A nanobody against a bacterial HEPN domain-containing protein

The target was a bacterial HEPN domain-containing protein, with this sequence: MRPIDKNLAEWKSSLCGSVDVGGLYSRNAIAHKWKAPFRSLTLREIVAWRTQDLLEQSLLLYDTNHLLGARILLRSAFETVSVLIYINQLTRKVLSGKLDFHEFSEKTSILLLGSRDSSTMHKAINIVTVIEKCDARYPGLKDLYASLSESAHPNYEGTCIGYSVVDRKNYITTFSNRWKALYSKSHIQNIELCTTVFYSEYNEEWPDAFEDLELWITQNDDKLEATK

The starting nanobody, numbered sequentially along its chain, was: DVQLQESGGGSVQAGGSLTLSCTASGLLIAYLPVGWYRQAPGKERELIATIRVSGRAKYKDSVQGRFIITRDNTGDNTKSTVTLQMNRLKPEDTAVYYCNTERILLGEETWGQGTRVTVSS

Co-folded model of the target and the binder:
């Protein structure tokens, strides 16, 4: 059994099945009268479920020699983890006074409920931009995402390279599925990178940021009510 | 797969300072938290400082306020450097110092030879 097989199975067995809203109020009644902490917690757990699901399927497609599909799902997994990175970044901006709490709260609502058409999406941050900003923390993430994006789009280079080889001496173009030969060596390592980013943001950054946010809200509740 | 190289040890008088470096090769290690450990003769290896990829640090009480762990990911994307600035060194800081990652979801870790620090009174 590969280490990644064990890691994904353990992740799956640890997935949170429910959130106790009454427990949040008991933990901090002032902080949890505001909806943003609940939305952050909900998004954290949704990211955990969705990322595990995508990585398991990406690995299955890899194991059955479907590298294009495996790469498309891996790209989606990195986009999903970036939502958690984004929540952690926004939380730290609130704590440092660089982002208004009510604006933060609106962003959490949009991320959680974003199937609604709304003219209020003016300040939504592009997930591609978030991944680019994460490169300072996770070096190489930007380049990896760009590579996965080239595979995922039916662009000229991605389609021609993935399915053809030109023999210029004999004036012959040969068509074949080349995705396994191009990308099979790195795929497992890239799944491991995604799990590593998730682990850090889920187990380390989010819990500290959430606790700090609860305290901050308690200390600022009067101002938050006044500016509601 | 994971290669960590410690450097910067040496001999110093009590009250002096030393800077240790931990250089990692490989993209995966750049995504992992790194800890500094030390092992004095006849004692168990102990974790004394950790730094997350975010730059957030934690310290053992015995070194809090004297040691500073920092992380620089701004260089080559295949390389990561973690630094331990040790100030106001005491004879009880004498040990072999190791850097390593936590054993987490992604596999086994191995220890290097470390870098020796000797603090004389």
């Amino acid at each position: 059994m590969r280490p990644i097989d064990k890691n994904l199975a353990e992740w799956k067995s640890s997935l949170c099945g429910s959130v106790d809203v009454g427990g949040l109020y008991s933990r901090n009644a002032i902080a949890h009268k505001w909806k943003a902490p609940f939305r952050s917690l909900t998004l954290r757990e949704i990211v955990a479920w969705r990322t595990q699901d995508l990585l398991e399927q990406s690995l299955l497609l890899y194991d059955t020699n479907h590298l294009l599909g495996a790469r498309i799902l891996l790209r989606s997994a990195f986009e999903t983890v970036s939502v958690l990175i984004y929540i952690n970044q926004l939380t730290r901006k609130v704590l440092s006074g660089k982002l208004d709490f009510h604006e933060f709260s609106e962003k959490t609502s949009i991320l959680l409920l974003g199937s609604r058409d709304s003219s209020t999406m003016h300040k939504a941050i592009n997930i591609v931009t978030v991944i680019e900003k994460c490169d300072a923390r996770y070096p190489g993430l930007k380049d990896l995402y760009a590579s996965l994006s080239e595979s995922a789009h039916p662009n000229y280079e991605g389609t021609c390279i993935g399915y053809s080889v030109v023999d210029r001496k004999n004036y012959i173009t040969t068509f074949s599925n080349r995705w396994k030969a191009l990308y099979s060596k790195s795929h497992i390592q890239n799944i491991e990178l995604c799990t590593t980013v998730f682990y850090s943001e889920y187990n380390e950054e989010w819990p500290d940021a959430f606790e700090d946010l609860e305290l901050w809200i308690t200390q600022n509740d009067d101002k938050l009510e006044a500016t509601k | 797969d994971v290669q960590l190289q410690e450097s910067g040890g040496g001999s110093v008088q009590a009250g002096g300072s030393l800077t240790l470096s931990c250089t990692a090769s490989g993209l995966l290690i750049a995504y992992l938290p790194v800890g500094w450990y030390r092992q004095a003769p006849g004692k168990e290896r102990e974790l004394i400082a950790t730094i997350r990829v975010s730059g957030r640090a934690k310290y053992k009480d015995s070194v809090q306020g004297r040691f500073i762990i920092t992380r620089d990911n701004t260089g080559d994307n295949t390389k990561s450097t973690v630094t331990l600035q040790m100030n106001r060194l005491k004879p009880e800081d004498t040990a072999v110092y190791y850097c390593n990652t936590e054993r987490i979801l992604l596999g086994e870790e191995t220890w290097g030879q470390g870098t020796r620090v000797t603090v004389s009174s």

All structures and binding effects described here were computed, and none was measured.

The first step changed the binder's CDR1 loop, with phenylalanine in place of Leu27, isoleucine in place of Leu28 and lysine in place of Tyr31. Predicted binding was sharply reduced. Both leucines had rested against the target's Leu193. Tyr31 had lain against target residues Tyr138, Pro139, Leu193 and Val197 while hydrogen bonding to the backbone of Tyr138, Pro139 and Leu141. The variant could not be placed reliably on the target, so its contacts were unknown. A flexible, charged lysine seemed a poor replacement for a ring in such hydrophobic surroundings, but this step could not separate the three substitutions. The starting design remained the current lead.

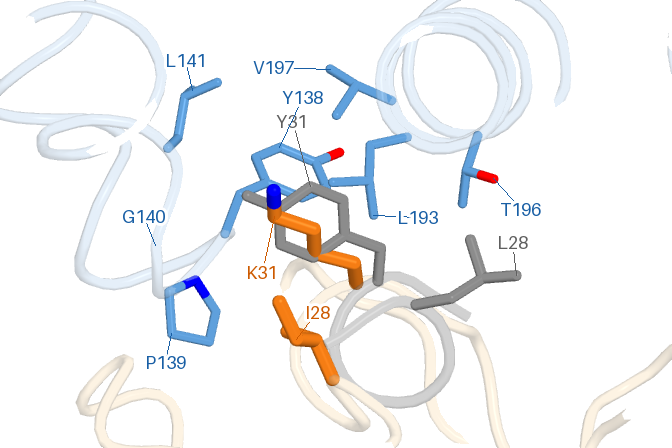
Lys31 and Ile28 are laid onto the earlier pose near target Tyr138, Pro139 and Leu193, with old side chains gray, new ones orange and target residues blue. Throughout, dashed lines are the polar contacts of just the one model drawn; the text follows the consensus of the predictions, so the two can differ.

Next came proline in place of Val53, in CDR2, and predicted binding was essentially unchanged. Valine had touched the target's Arg137 and Tyr138. Proline kept only the contact with Tyr138, while the binder's neighboring Ser54 took up contact with Arg137. That exchange may have left the interface about even, and the substitution was not kept at this point.

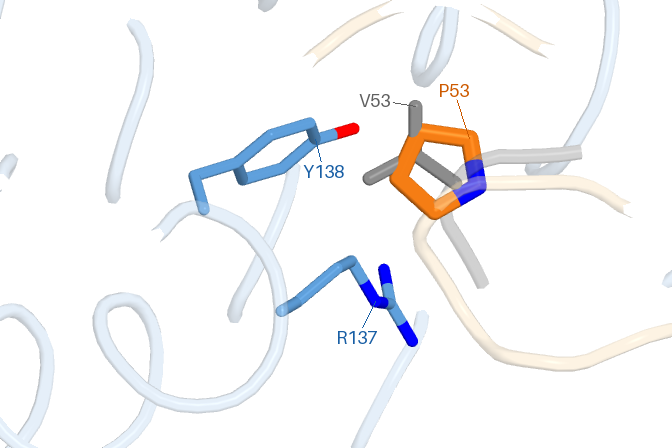
Proline replaces Val53 beside target Arg137 and Tyr138.

The third step combined proline in place of Val53 with two CDR3 substitutions, proline in place of Ile104 and valine in place of Leu105. Predicted affinity rose. Ile104 had made no lasting contact, whereas Pro104 sat against the target's Tyr199. Leu105 had only grazed the target's Asn7, whereas Val105 nestled among Pro3, Ile4, Asn7 and Glu192. Elsewhere, the binder's Arg52 and Lys58 gained salt bridges to target Glu204 and Asp208, respectively, although its Leu32 left target Thr196. Because Pro53 alone had made little difference, the CDR3 pair was the likelier source of the gain, perhaps by seating the loop closer to the target's helices. All three were carried forward in the current lead.

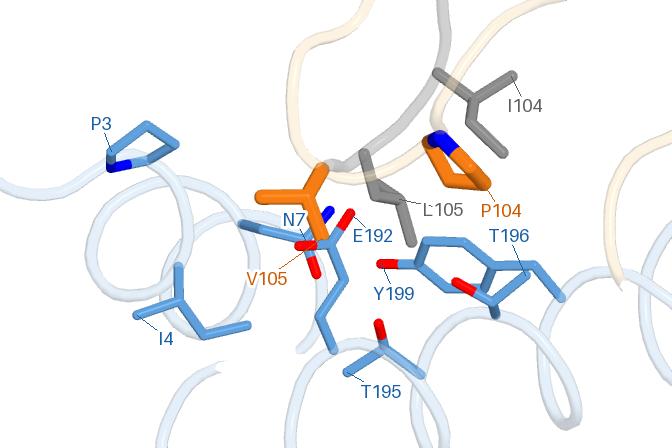
Pro104 and Val105 replace isoleucine and leucine near target Pro3, Ile4, Asn7, Glu192 and Tyr199.

Phenylalanine in place of Glu102, also in CDR3, was favored by the calculation. Neither side chain made steady contact with the target, so the contacts did not explain the result. An effect on loop shape was possible, as was a benefit from removing negative charge from a binder facing several acidic residues. Phe102 joined the current lead.

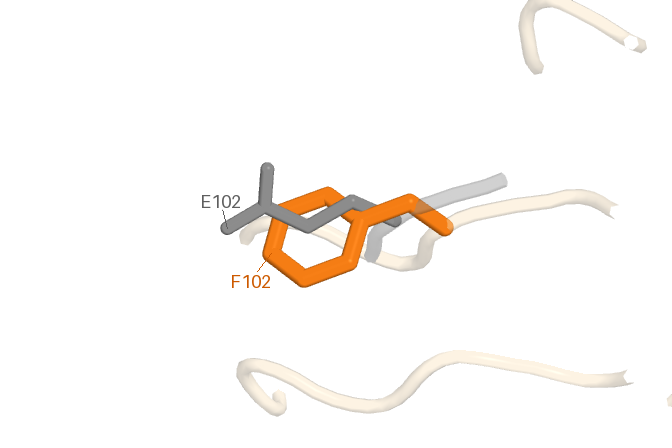
Phenylalanine replaces Glu102, with no target residue close enough to be drawn.

With alanine in place of Pro104, predicted affinity fell. Both residues touched the target's Tyr199, so simply reaching that ring did not account for the difference. Proline restricts the backbone and offers a broader surface to an aromatic ring, and either property may have mattered. The current lead kept Pro104.

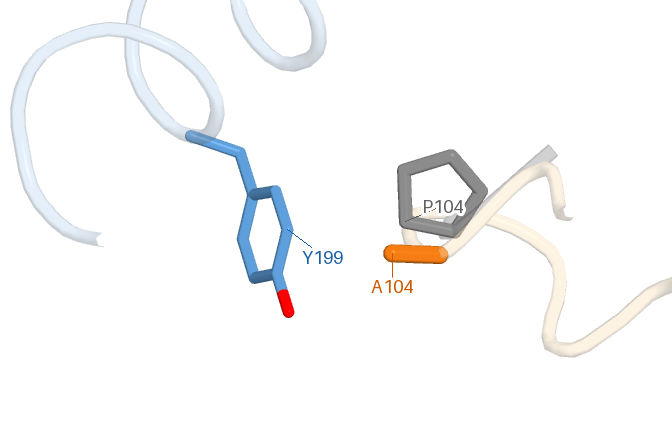
Alanine replaces Pro104 next to target Tyr199.

The sixth step put phenylalanine in place of Leu28, threonine in place of Arg52 and aspartate in place of Arg103, across all three CDRs. The predicted effect was strongly negative. Phe28 extended leucine's contacts with target Glu192 and Leu193 to include Gln189 and Thr196. However, Arg52 had formed salt bridges with target Glu204, Glu205 and Asp208, and the short threonine merely brushed Glu205. Arg103 had paired with target Glu192, while aspartate made no lasting contact. The binder's Tyr31 also lost its hydrogen bond to target Leu141. Removing positive charges opposite acidic residues was a plausible cause, though no single substitution could be blamed, and none was kept.

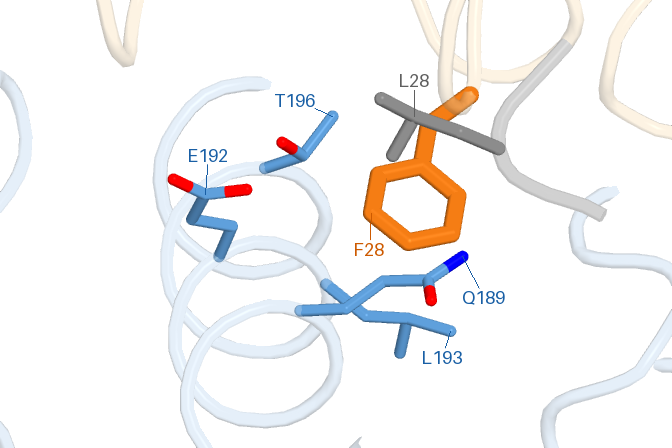
Phenylalanine replaces Leu28 near target Gln189, Glu192, Leu193 and Thr196.

Tryptophan in place of Ser54, in CDR2, was disfavored by the calculation. Serine had touched the target's Arg137 and hydrogen bonded to Glu205. Tryptophan spread across Arg137, Tyr138 and Glu205, hydrogen bonding to Tyr138 instead, while the binder's Val105 lost contact with target Thr195. The wider local contact apparently did not make up for the lost bond to Glu205 or for a small shift in how the binder sat. Ser54 stayed.

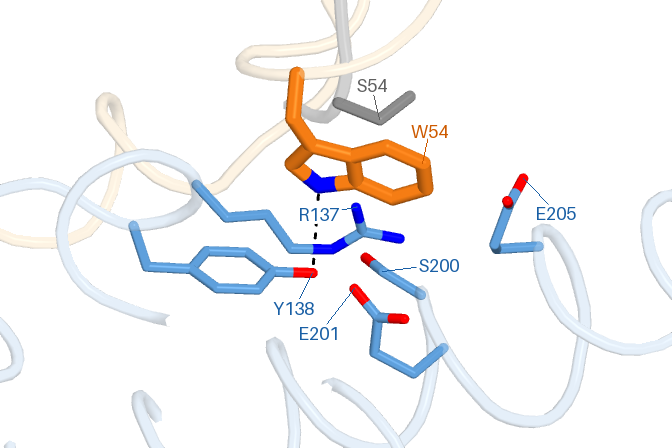
Tryptophan replaces Ser54 among target Arg137, Tyr138 and Glu205.

Isoleucine in place of Leu28, now on its own, left predicted binding about where it was. Like leucine, it lay against target Glu192 and Leu193, and it also reached Thr196. This site seemed to accept either aliphatic shape, which suggested that Ile28 alone had not caused the first step's large loss. The current lead retained leucine.

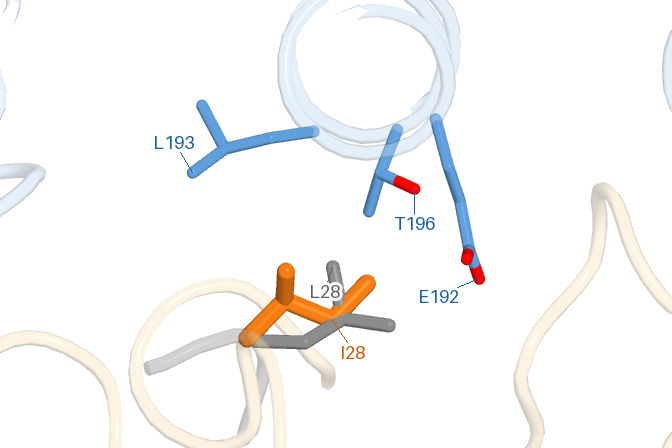
Isoleucine replaces Leu28 beside target Glu192, Leu193 and Thr196.

The ninth step introduced leucine in place of Pro53, aspartate in place of Ser54 and leucine in place of Val105. Predicted affinity fell steeply. Leu53 added target Arg137 to proline's contact with Tyr138, and Leu105 touched the same residues as valine. Asp54 gained a salt bridge to target Arg137, but placed a negative charge beside Glu205, where serine had made a hydrogen bond. The binder's Arg56 also came close to the like-charged target Arg137, and its Tyr31 and Arg52 lost their bonds to target Leu141 and Glu204, respectively. Charge repulsion may have unsettled the interface, although the substitutions' separate effects were unresolved. All three were dropped.

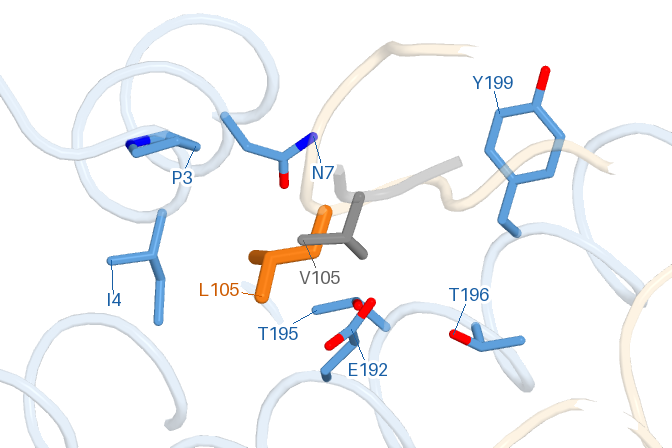
Leucine replaces Val105 near target Ile4, Asn7, Glu192 and Thr195.

Glutamate in place of Tyr31 was expected to hurt binding severely. The tyrosine's hydrophobic contacts and its hydrogen bonds to the target loop around Pro139 disappeared. The binder adopted a different pose, with Glu31 against target Tyr199 and making a backbone hydrogen bond to Asn203. This single substitution pointed to Tyr31 as an anchor, probably because it combined a nonpolar ring with a hydrogen-bonding hydroxyl. The lysine result in the first step fitted that reading, and Tyr31 was retained.

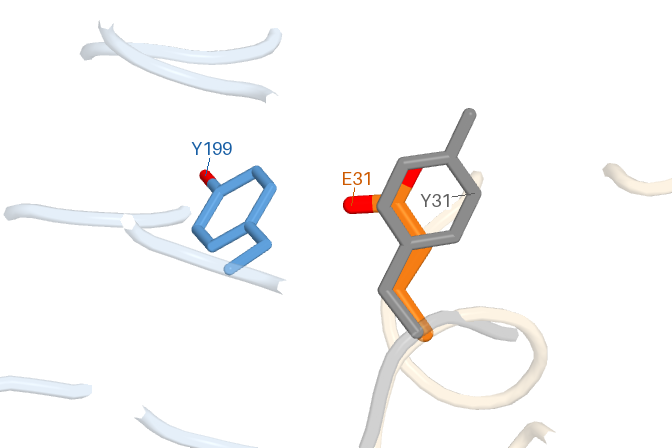
Glutamate replaces Tyr31, shown with target Tyr199 and with the old binder laid onto the new pose.

Asparagine in place of Leu27 had no appreciable predicted effect. In the current lead, Leu27 had no steady contact with the target, and asparagine only skimmed target Gln189. The binder's framework residue Asn73 lost contact with target Pro139 at no evident cost. Position 27 appeared to be peripheral, and the current lead was left as it was.

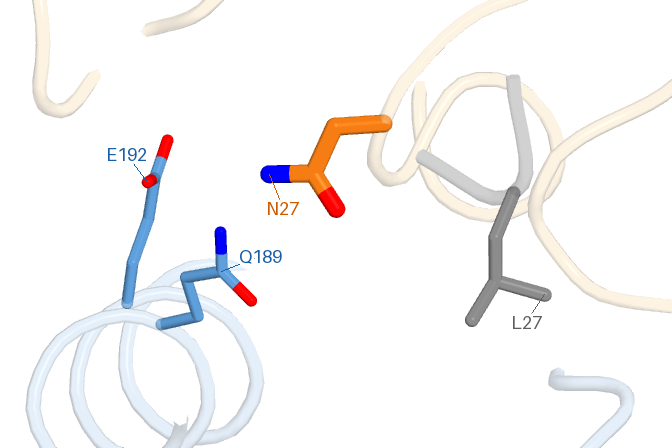
Asparagine replaces Leu27 near target Gln189 and Glu192, with the old binder laid onto the new pose.

With lysine in place of Pro33, in CDR1, predicted binding was improved. Proline had made no lasting contact, but the long lysine side chain reached the target's Glu204, lying against it and forming a salt bridge. The gain probably came from giving this acidic patch another positive partner from a previously unused position. Lys33 was carried into the current lead.

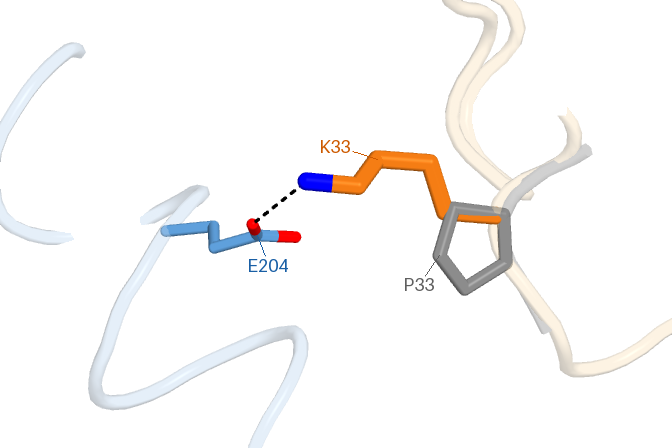
Lysine replaces Pro33 beside target Glu204.

The calculation was largely indifferent to lysine in place of Leu106, in CDR3. Both side chains touched the target's Pro3, presumably because lysine's hydrocarbon stem could stand in for leucine. Unlike Lys33, this lysine formed no salt bridge, so its charge seemed to add little. It was not adopted.

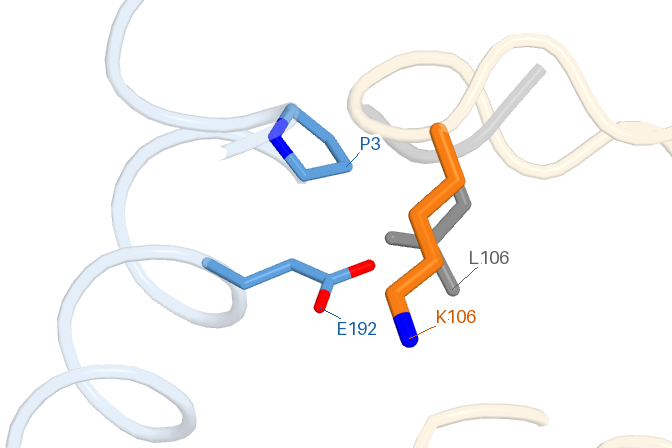
Lysine replaces Leu106 near target Pro3 and Glu192.

The fourteenth step placed serine in place of Leu28, arginine in place of Leu32 and leucine in place of Arg52. The calculation strongly disfavored the combination. Ser28 gave up leucine's contacts with target Glu192 and Leu193, while Arg32, like the leucine before it, hardly reached target Thr196. Leu52 touched target Glu204 and Glu205, but lacked arginine's hydrogen bond to the Glu204 backbone and its salt bridges to Glu205 and Asp208. The binder's Arg103 and Val105 also lost hold of target Glu192. Both variants lacking Arg52 had now fared much worse, which suggested that it mattered, though it was never replaced alone. None of these substitutions was kept.

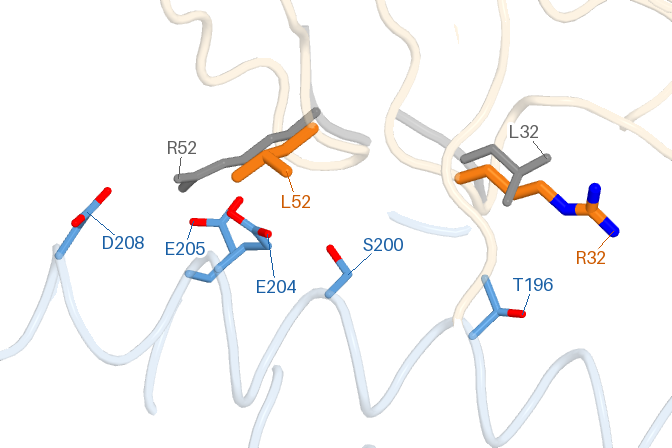
Leu52 and Arg32 replace arginine and leucine near target Thr196, Glu204, Glu205 and Asp208.

The best design overall was the one from the twelfth step, carrying Lys33, Pro53, Phe102, Pro104 and Val105. Its predicted binding was far better than that of the starting design, and its interface was modelled with confidence.

Its sequence was: DVQLQESGGGSVQAGGSLTLSCTASGLLIAYLKVGWYRQAPGKERELIATIRPSGRAKYKDSVQGRFIITRDNTGDNTKSTVTLQMNRLKPEDTAVYYCNTFRPVLGEETWGQGTRVTVSS

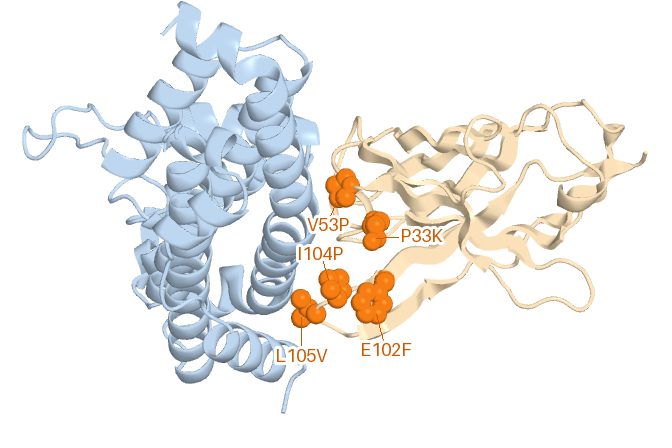
The whole final complex shows the target in pale blue and the binder in pale orange, with side chains that differ from the start as orange spheres.

Taken together, the predictions favored a binder with tyrosine at position 31, bonded to the target's loop backbone and resting against Leu193 and Val197, and with leucine or isoleucine nearby at 28. They favored positive side chains opposite the target's acidic residues: the binder's Lys33, Arg52 and Lys58 facing Glu204, Glu205 and Asp208, and its Arg103 facing Glu192. Of these, only Lys33 was tested alone. Small, polar serine suited binder position 54, between target Arg137 and Glu205. In CDR3, the preferred arrangement had proline at 104 against target Tyr199, valine at 105 beside Ile4 and Asn7, and phenylalanine at 102 for reasons the contacts did not reveal. Binder positions 27, 53 and 106 tolerated the single substitutions tried. The predictions argued against a charged residue at 31, bulk at 54 and alanine at 104 and, less directly, against an acid at 54 or the loss of either interface arginine at 52 and 103.